Biochemist: The target is a RelE/ParE family toxin from a type II toxin-antitoxin system of an Elusimicrobiota bacterium, and the binder is a nanobody, numbered sequentially along its chain.

Target: MFKVIYYVSPRGENFVRDFILSLPEKVGSKVAEHIKYLSLTGPLAKPRYACYLGDKIFELRVSFAHYEPRVLYFFHARGIVLTHGFLKKTRAVPPEEIERAKRIKDGFQ

Starting design: QVQLVESGGGLVQPGRSLRLSCAASGYTGIILSMAWYRQAPGKQRELVASIDYFGIAKYADSVKGRFTISRDNGKNTVYLQMNSLKPEDTAVYYCNVPNRDYWGQGTQVTVSS

How does the nanobody sit?

Structural biologist: All structures and binding outcomes here are computed, not measured. The nanobody covers a mostly helical patch. In CDR1, Ile30 lies against the target's Ala32 and Glu33, with a backbone hydrogen bond to its Ser29. Leu32 nestles among the target's Ile20, Glu25, Gly28 and Ser29, with a backbone hydrogen bond to Glu25. In CDR2, Phe54 meets the target's Tyr6, Arg17, Ile20 and Leu21, while Ile56 rests on Arg17. In CDR3, Asn99 touches the target's Glu25 and Arg100 forms a salt bridge with it.

Biochemist: What do I30Y, F54W and R100Y do together?

Structural biologist: Predicted affinity is lower than for the start. Tyr30 keeps isoleucine's contacts, and Trp54 adds a hydrogen bond to the target's Tyr6. Tyr100 lies against the target's Glu25 and Lys26 but cannot form the salt bridge. No single change can be blamed.

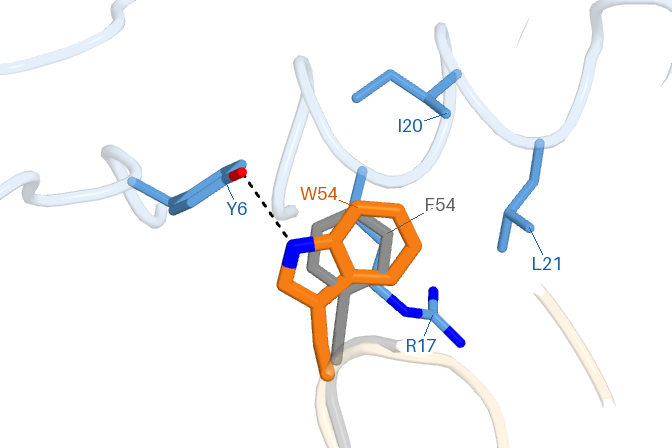
F54W beside the target's Tyr6, Arg17, Ile20 and Leu21, with the old side chain gray, the new one orange and target residues blue. Each close-up shows one of several predicted models, with close polar atoms joined by dashes; the text goes by what most predictions agree on, which may be fewer bonds.

Biochemist: How about G29S and S33P in CDR1, with N99R?

Structural biologist: That design underperforms the start badly in silico, with no reliable pose. Ser33 had no stable target contact, but proline restricts the backbone and might distort neighbouring Leu32.

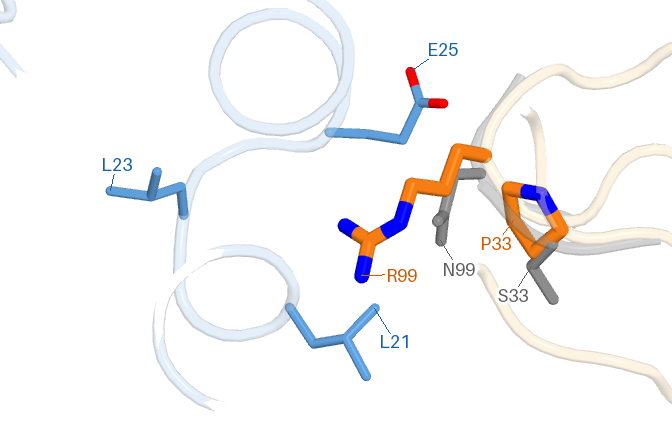
N99R and S33P, laid onto the earlier pose, near the target's Leu21, Leu23 and Glu25.

Biochemist: And Y53M alone, in CDR2?

Structural biologist: Predicted affinity is lower. Methionine rests against the target's Ala32, which tyrosine only grazed, but Leu32 loses its backbone hydrogen bond to the target's Glu25. The local gain may cost CDR1 its fit.

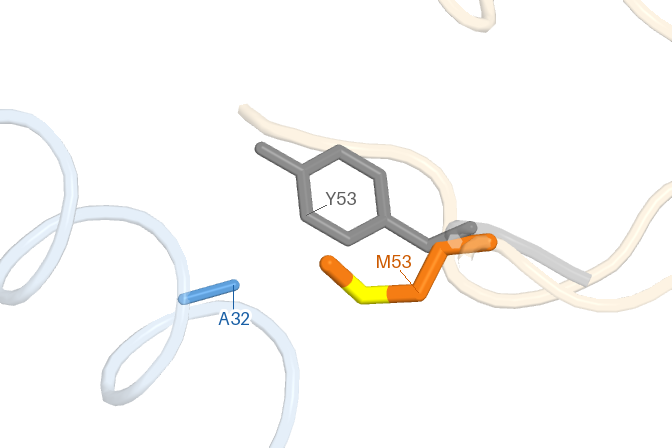
Y53M beside the target's Ala32.

Biochemist: What about Y27P in CDR1 with N99R?

Structural biologist: This outperforms the start in silico and becomes the running best. Pro27 gives up tyrosine's faint contact with the target's Ser29. Arg99 lies against the target's Glu25, as asparagine did. A positive charge near that acid may help, as may a stiffer CDR1, but the effects cannot be separated.

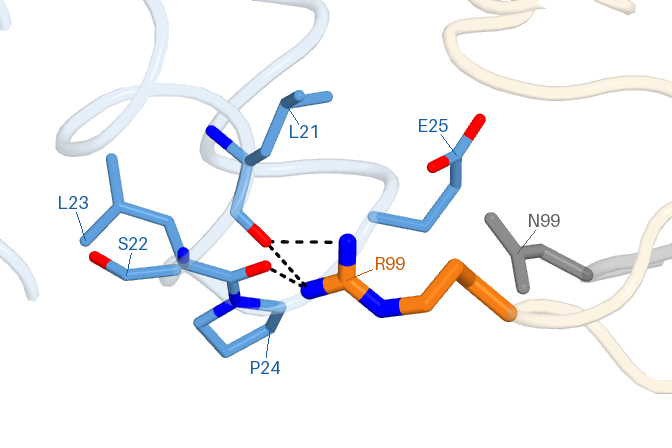
N99R beside the target's stretch from Leu21 to Glu25.

Biochemist: Building on that, what comes of L32F and R100L?

Structural biologist: Predicted affinity is far lower, and the pose becomes uncertain. Phenylalanine may fit poorly in leucine's place over the target's Gly28, while Leu100 cannot pair with the charge of the target's Glu25.

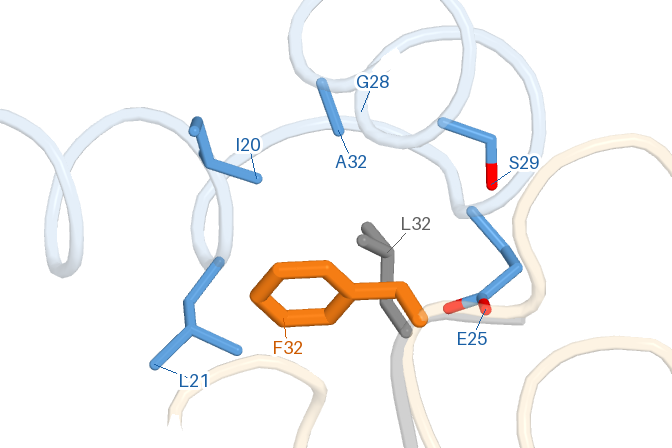
L32F among the target's Ile20, Glu25, Gly28 and Ser29.

Biochemist: And L32K with D52T and F54L in CDR2?

Structural biologist: Again the design underperforms heavily in silico, without a dependable pose. Lysine brings charge to a partly nonpolar site, threonine replaces an aspartate that touched the target's Leu21, and Leu54 removes the ring facing its Tyr6. Any of these could contribute.

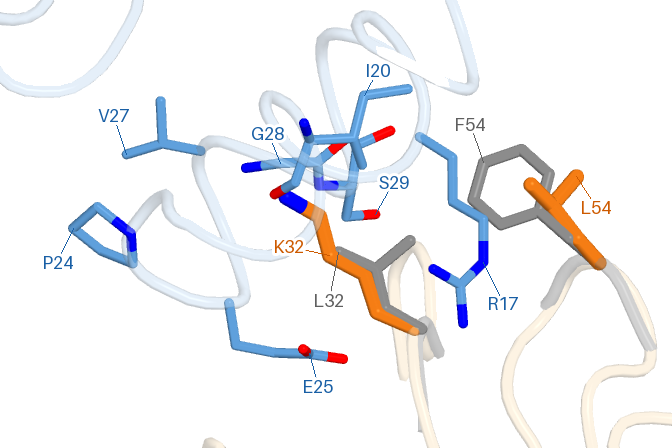
L32K and F54L, laid onto the earlier pose, near the target's Arg17, Ile20, Glu25 and Gly28.

Biochemist: What does L32S do by itself?

Structural biologist: It gives a far lower predicted affinity, and no convincing pose emerges. Serine is too short and polar to reproduce leucine's packing from the target's Ile20 to its Ser29. Since this change stands alone, it points to Leu32 as an anchor.

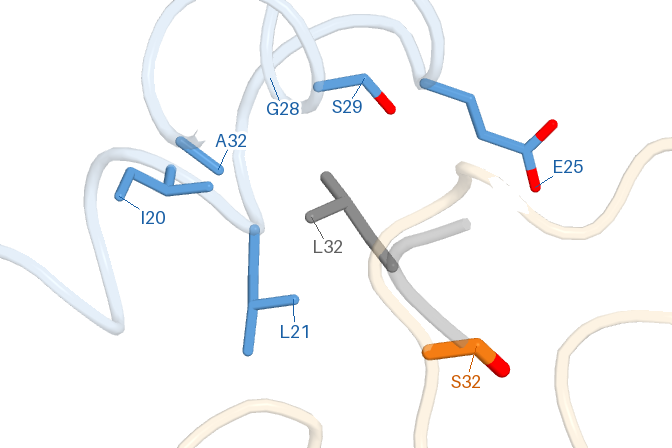
L32S among the target's Ile20, Leu21, Glu25 and Gly28.

Biochemist: How do G29S, I56Y and R100E fare?

Structural biologist: Predicted affinity is higher, making this the running best. The binder's Ser29 only brushes the target, as glycine did. Tyr56 leans on the target's Arg17, which isoleucine by now scarcely reached. Glu100 puts a like charge near the target's Glu25, normally unfavorable, but Arg99 takes over the salt bridge, perhaps compensating. The credit belongs to the set.

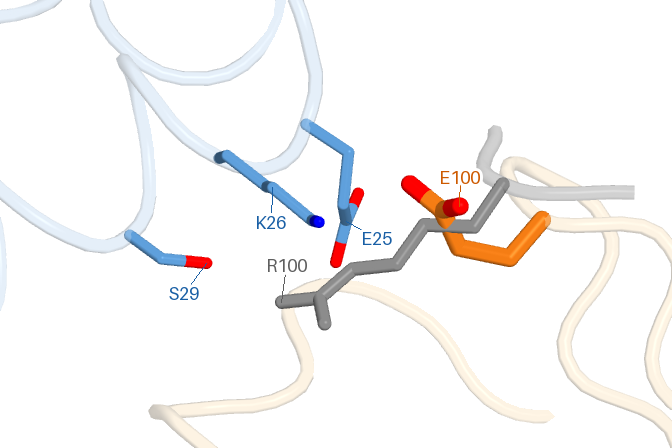
R100E near the target's Glu25, Lys26 and Ser29.

Biochemist: With those carried forward, what about I30R and L32N?

Structural biologist: The pair underperforms the running best by a wide margin in silico, leaving no trustworthy pose. Arginine might suit the target's Glu33, but both changes replace hydrophobic side chains that lay against the helix. Losing Leu32 could be enough.

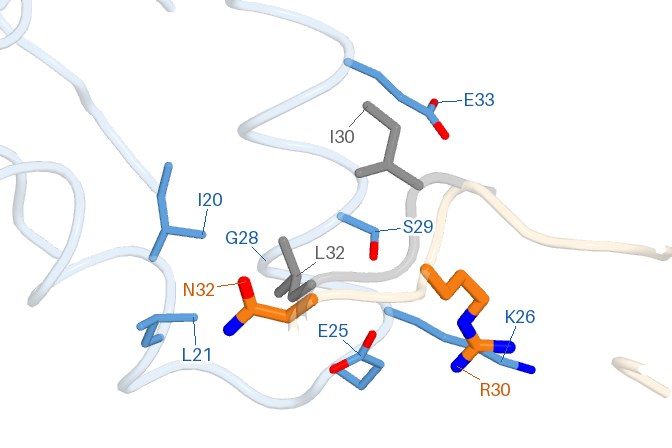
L32N and I30R, laid onto the earlier pose, near the target's Ile20, Glu25, Ser29 and Glu33.

Biochemist: And Y56F?

Structural biologist: Predicted affinity is lower. Phenylalanine still rests on the target's Arg17, so the contacts do not explain it. The missing hydroxyl apparently matters, though it has no identified partner.

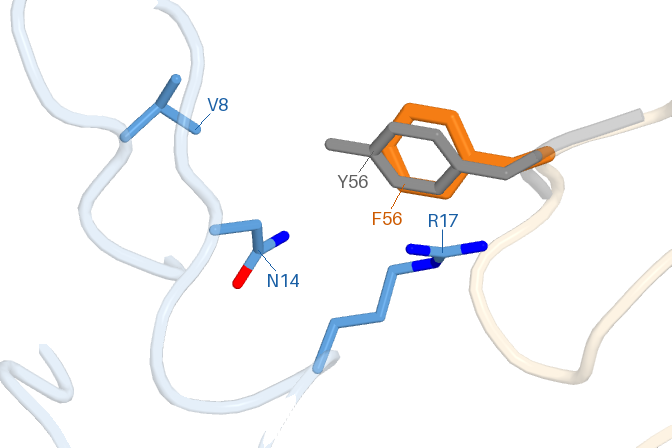
Y56F near the target's Val8, Asn14 and Arg17.

Biochemist: What happens with Y53F and F54Y?

Structural biologist: In silico, that underperforms severely. Phe53 loses the contact Tyr53 now makes with the target's Ala32. Tyr54 gains a hydrogen bond to the target's Tyr6 but leaves its Ile20 and Leu21. Glu100 no longer sits close to the target's acidic Glu25, yet the lost nonpolar packing seems to outweigh both benefits.

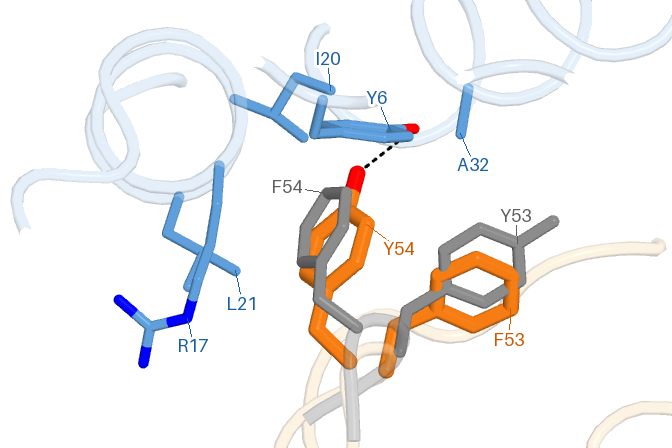
F54Y and Y53F near the target's Tyr6, Arg17, Ile20, Leu21 and Ala32.

Biochemist: How about I30L and I31T in CDR1?

Structural biologist: Predicted affinity is much lower, with no explanation in the contacts. Leu30 keeps the backbone hydrogen bond to the target's Ser29 and the packing on its Ala32 and Glu33. Thr31 skims the target's Glu25, as before. The isoleucines may help shape the loop.

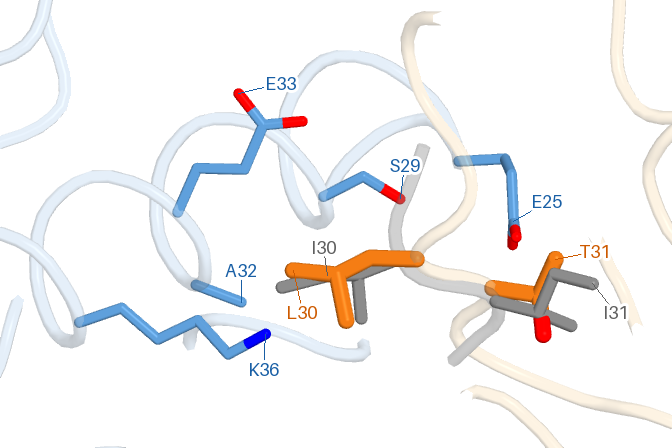
I30L and I31T near the target's Glu25, Ser29, Ala32 and Glu33.

Biochemist: And L32I?

Structural biologist: It underperforms the running best in silico. Isoleucine keeps the backbone hydrogen bond and most of the packing, but both it and Phe54 lose the target's Leu21. Glu100's charge clash eases without rescuing the design. Branching nearer the backbone seems to fit less well, so hydrophobicity alone is insufficient.

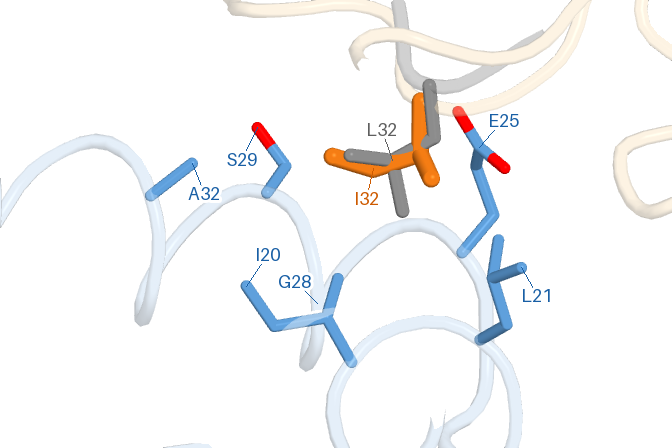
L32I among the target's Ile20, Leu21, Glu25 and Gly28.

Biochemist: What does Y56Q do?

Structural biologist: Predicted affinity comes out lower. Glutamine hardly reaches the target's Arg17, where tyrosine packed. Taken with the phenylalanine result, this suggests that both ring and hydroxyl are useful.

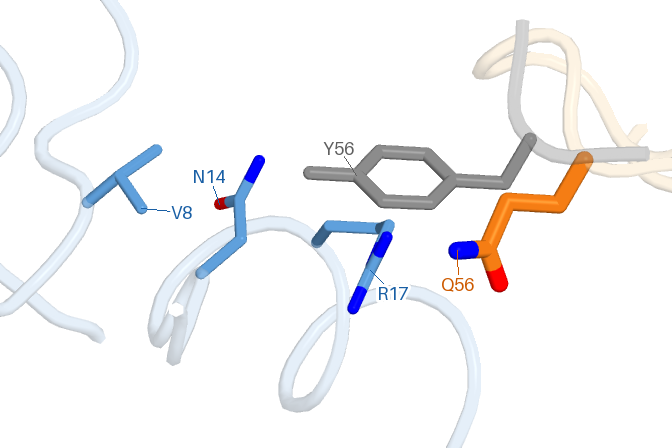
Y56Q near the target's Val8, Asn14 and Arg17.

Biochemist: And S33I?

Structural biologist: This design outperforms the running best in silico and replaces it. Serine grazed the target's Leu21 and isoleucine makes no lasting target contact, so the benefit is probably indirect, perhaps through support for the loops. In this model, the binder's Ser29 hydrogen-bonds to the target's Ser29, Asp52 forms a salt bridge with the target's Arg17, and Arg99 hydrogen-bonds to the backbone of its Leu21.

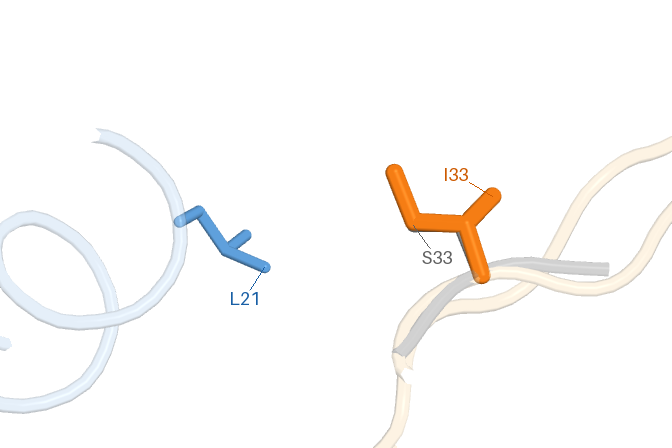
S33I near the target's Leu21.

Biochemist: From there, how do S29R and F54V compare?

Structural biologist: Predicted affinity is lower. Arg29 trades serine's hydrogen bond for a salt bridge with the target's Glu25 and packing on its Lys26 and Ser29. Tyr53 gains the target's Ile20, and Tyr56 a hydrogen bond to its Asn14. But the smaller Val54 reaches neither Ile20 nor Leu21, which may cost more than the additions repay.

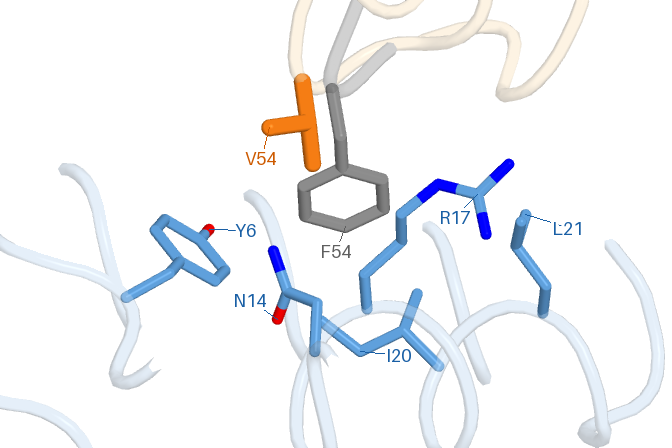
F54V near the target's Tyr6, Asn14, Arg17, Ile20 and Leu21.

Biochemist: What about L32W, D52L and Y53S?

Structural biologist: They underperform drastically in silico, and no pose is credible. Tryptophan may crowd leucine's site, Leu52 cannot form the salt bridge with the target's Arg17, and Ser53 removes the ring that touched its Ala32.

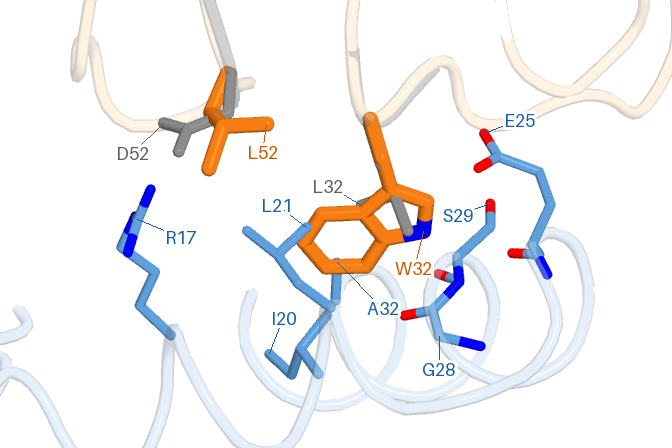
L32W and D52L, laid onto the earlier pose, near the target's Arg17, Ile20, Leu21 and Glu25.

Biochemist: And F54Y with R99A and E100V?

Structural biologist: Predicted affinity is far lower, with the pose unresolved. Valine removes the like charge near the target's Glu25, but alanine removes Arg99's salt bridge and backbone contact. Tyr54 also adds a hydroxyl at a largely nonpolar site.

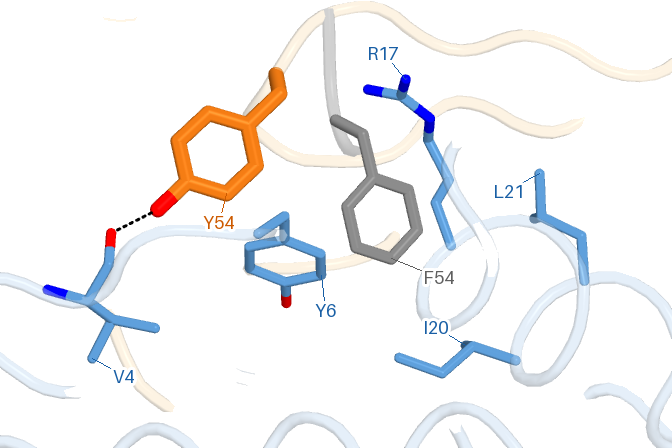
F54Y near the target's Tyr6, Arg17, Ile20 and Leu21.

Biochemist: How do I31V and L32S fare?

Structural biologist: The design underperforms sharply in silico and has no reliable pose. Ile31 only skimmed the target's Glu25. Since L32S alone did similar damage earlier, lost leucine packing is the likelier cause.

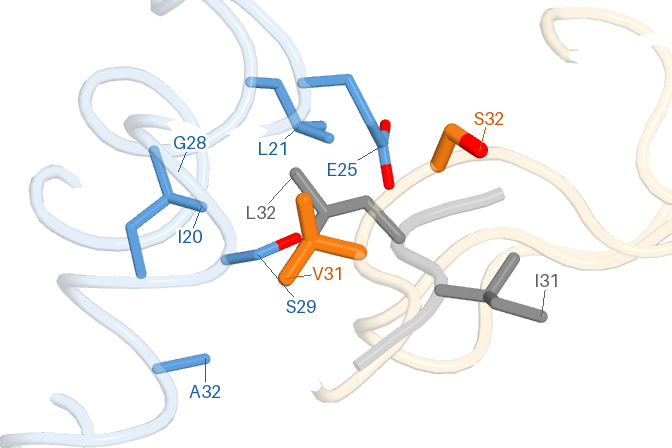
L32S and I31V near the target's Ile20, Leu21, Glu25 and Gly28.

Biochemist: Which design is best overall?

Structural biologist: The one carrying Y27P, G29S, S33I, I56Y, N99R and R100E. Its predicted affinity is far higher than the start's, though the modelled interface is only moderately certain.

Final design: QVQLVESGGGLVQPGRSLRLSCAASGPTSIILIMAWYRQAPGKQRELVASIDYFGYAKYADSVKGRFTISRDNGKNTVYLQMNSLKPEDTAVYYCNVPREDYWGQGTQVTVSS

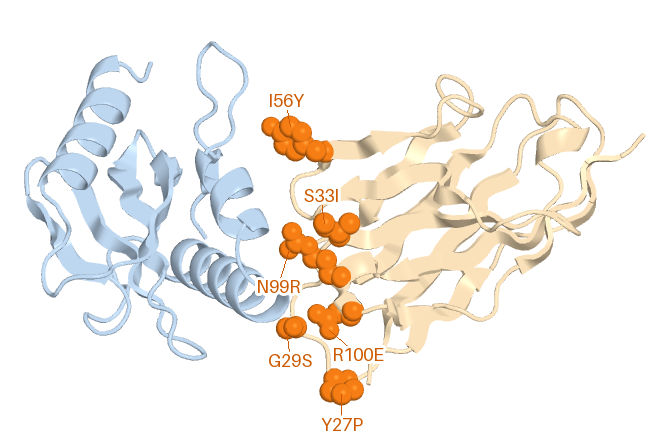
The final complex, with the target pale blue, the binder pale orange and side chains that differ from the start as orange spheres.

Biochemist: So what does this target want from a binder?

Structural biologist: The predictions favor close nonpolar packing around the target's Ile20 and Leu21, supplied by Leu32 and Phe54. Leucine has the firmest support, since even isoleucine does worse. Every design replacing Phe54 also loses, though always with other changes present. Ile30 and Tyr53 extend the packing to the target's Ala32.

Around that core, they favor Tyr56 and acidic Asp52 at the target's Arg17, and basic Arg99 at its Glu25, with only the tyrosine tested alone. Isoleucine is preferred to serine at binder position 33 despite making no steady contact. Pro27, Ser29 and Glu100 arrive in winning combinations, so their individual worth is unknown.

The predictions argue against small, polar or bulky replacements for Leu32, against disturbing Ile30 and Ile31 together, and against giving up packing on the target's Ile20 and Leu21 for extra hydrogen bonds or salt bridges.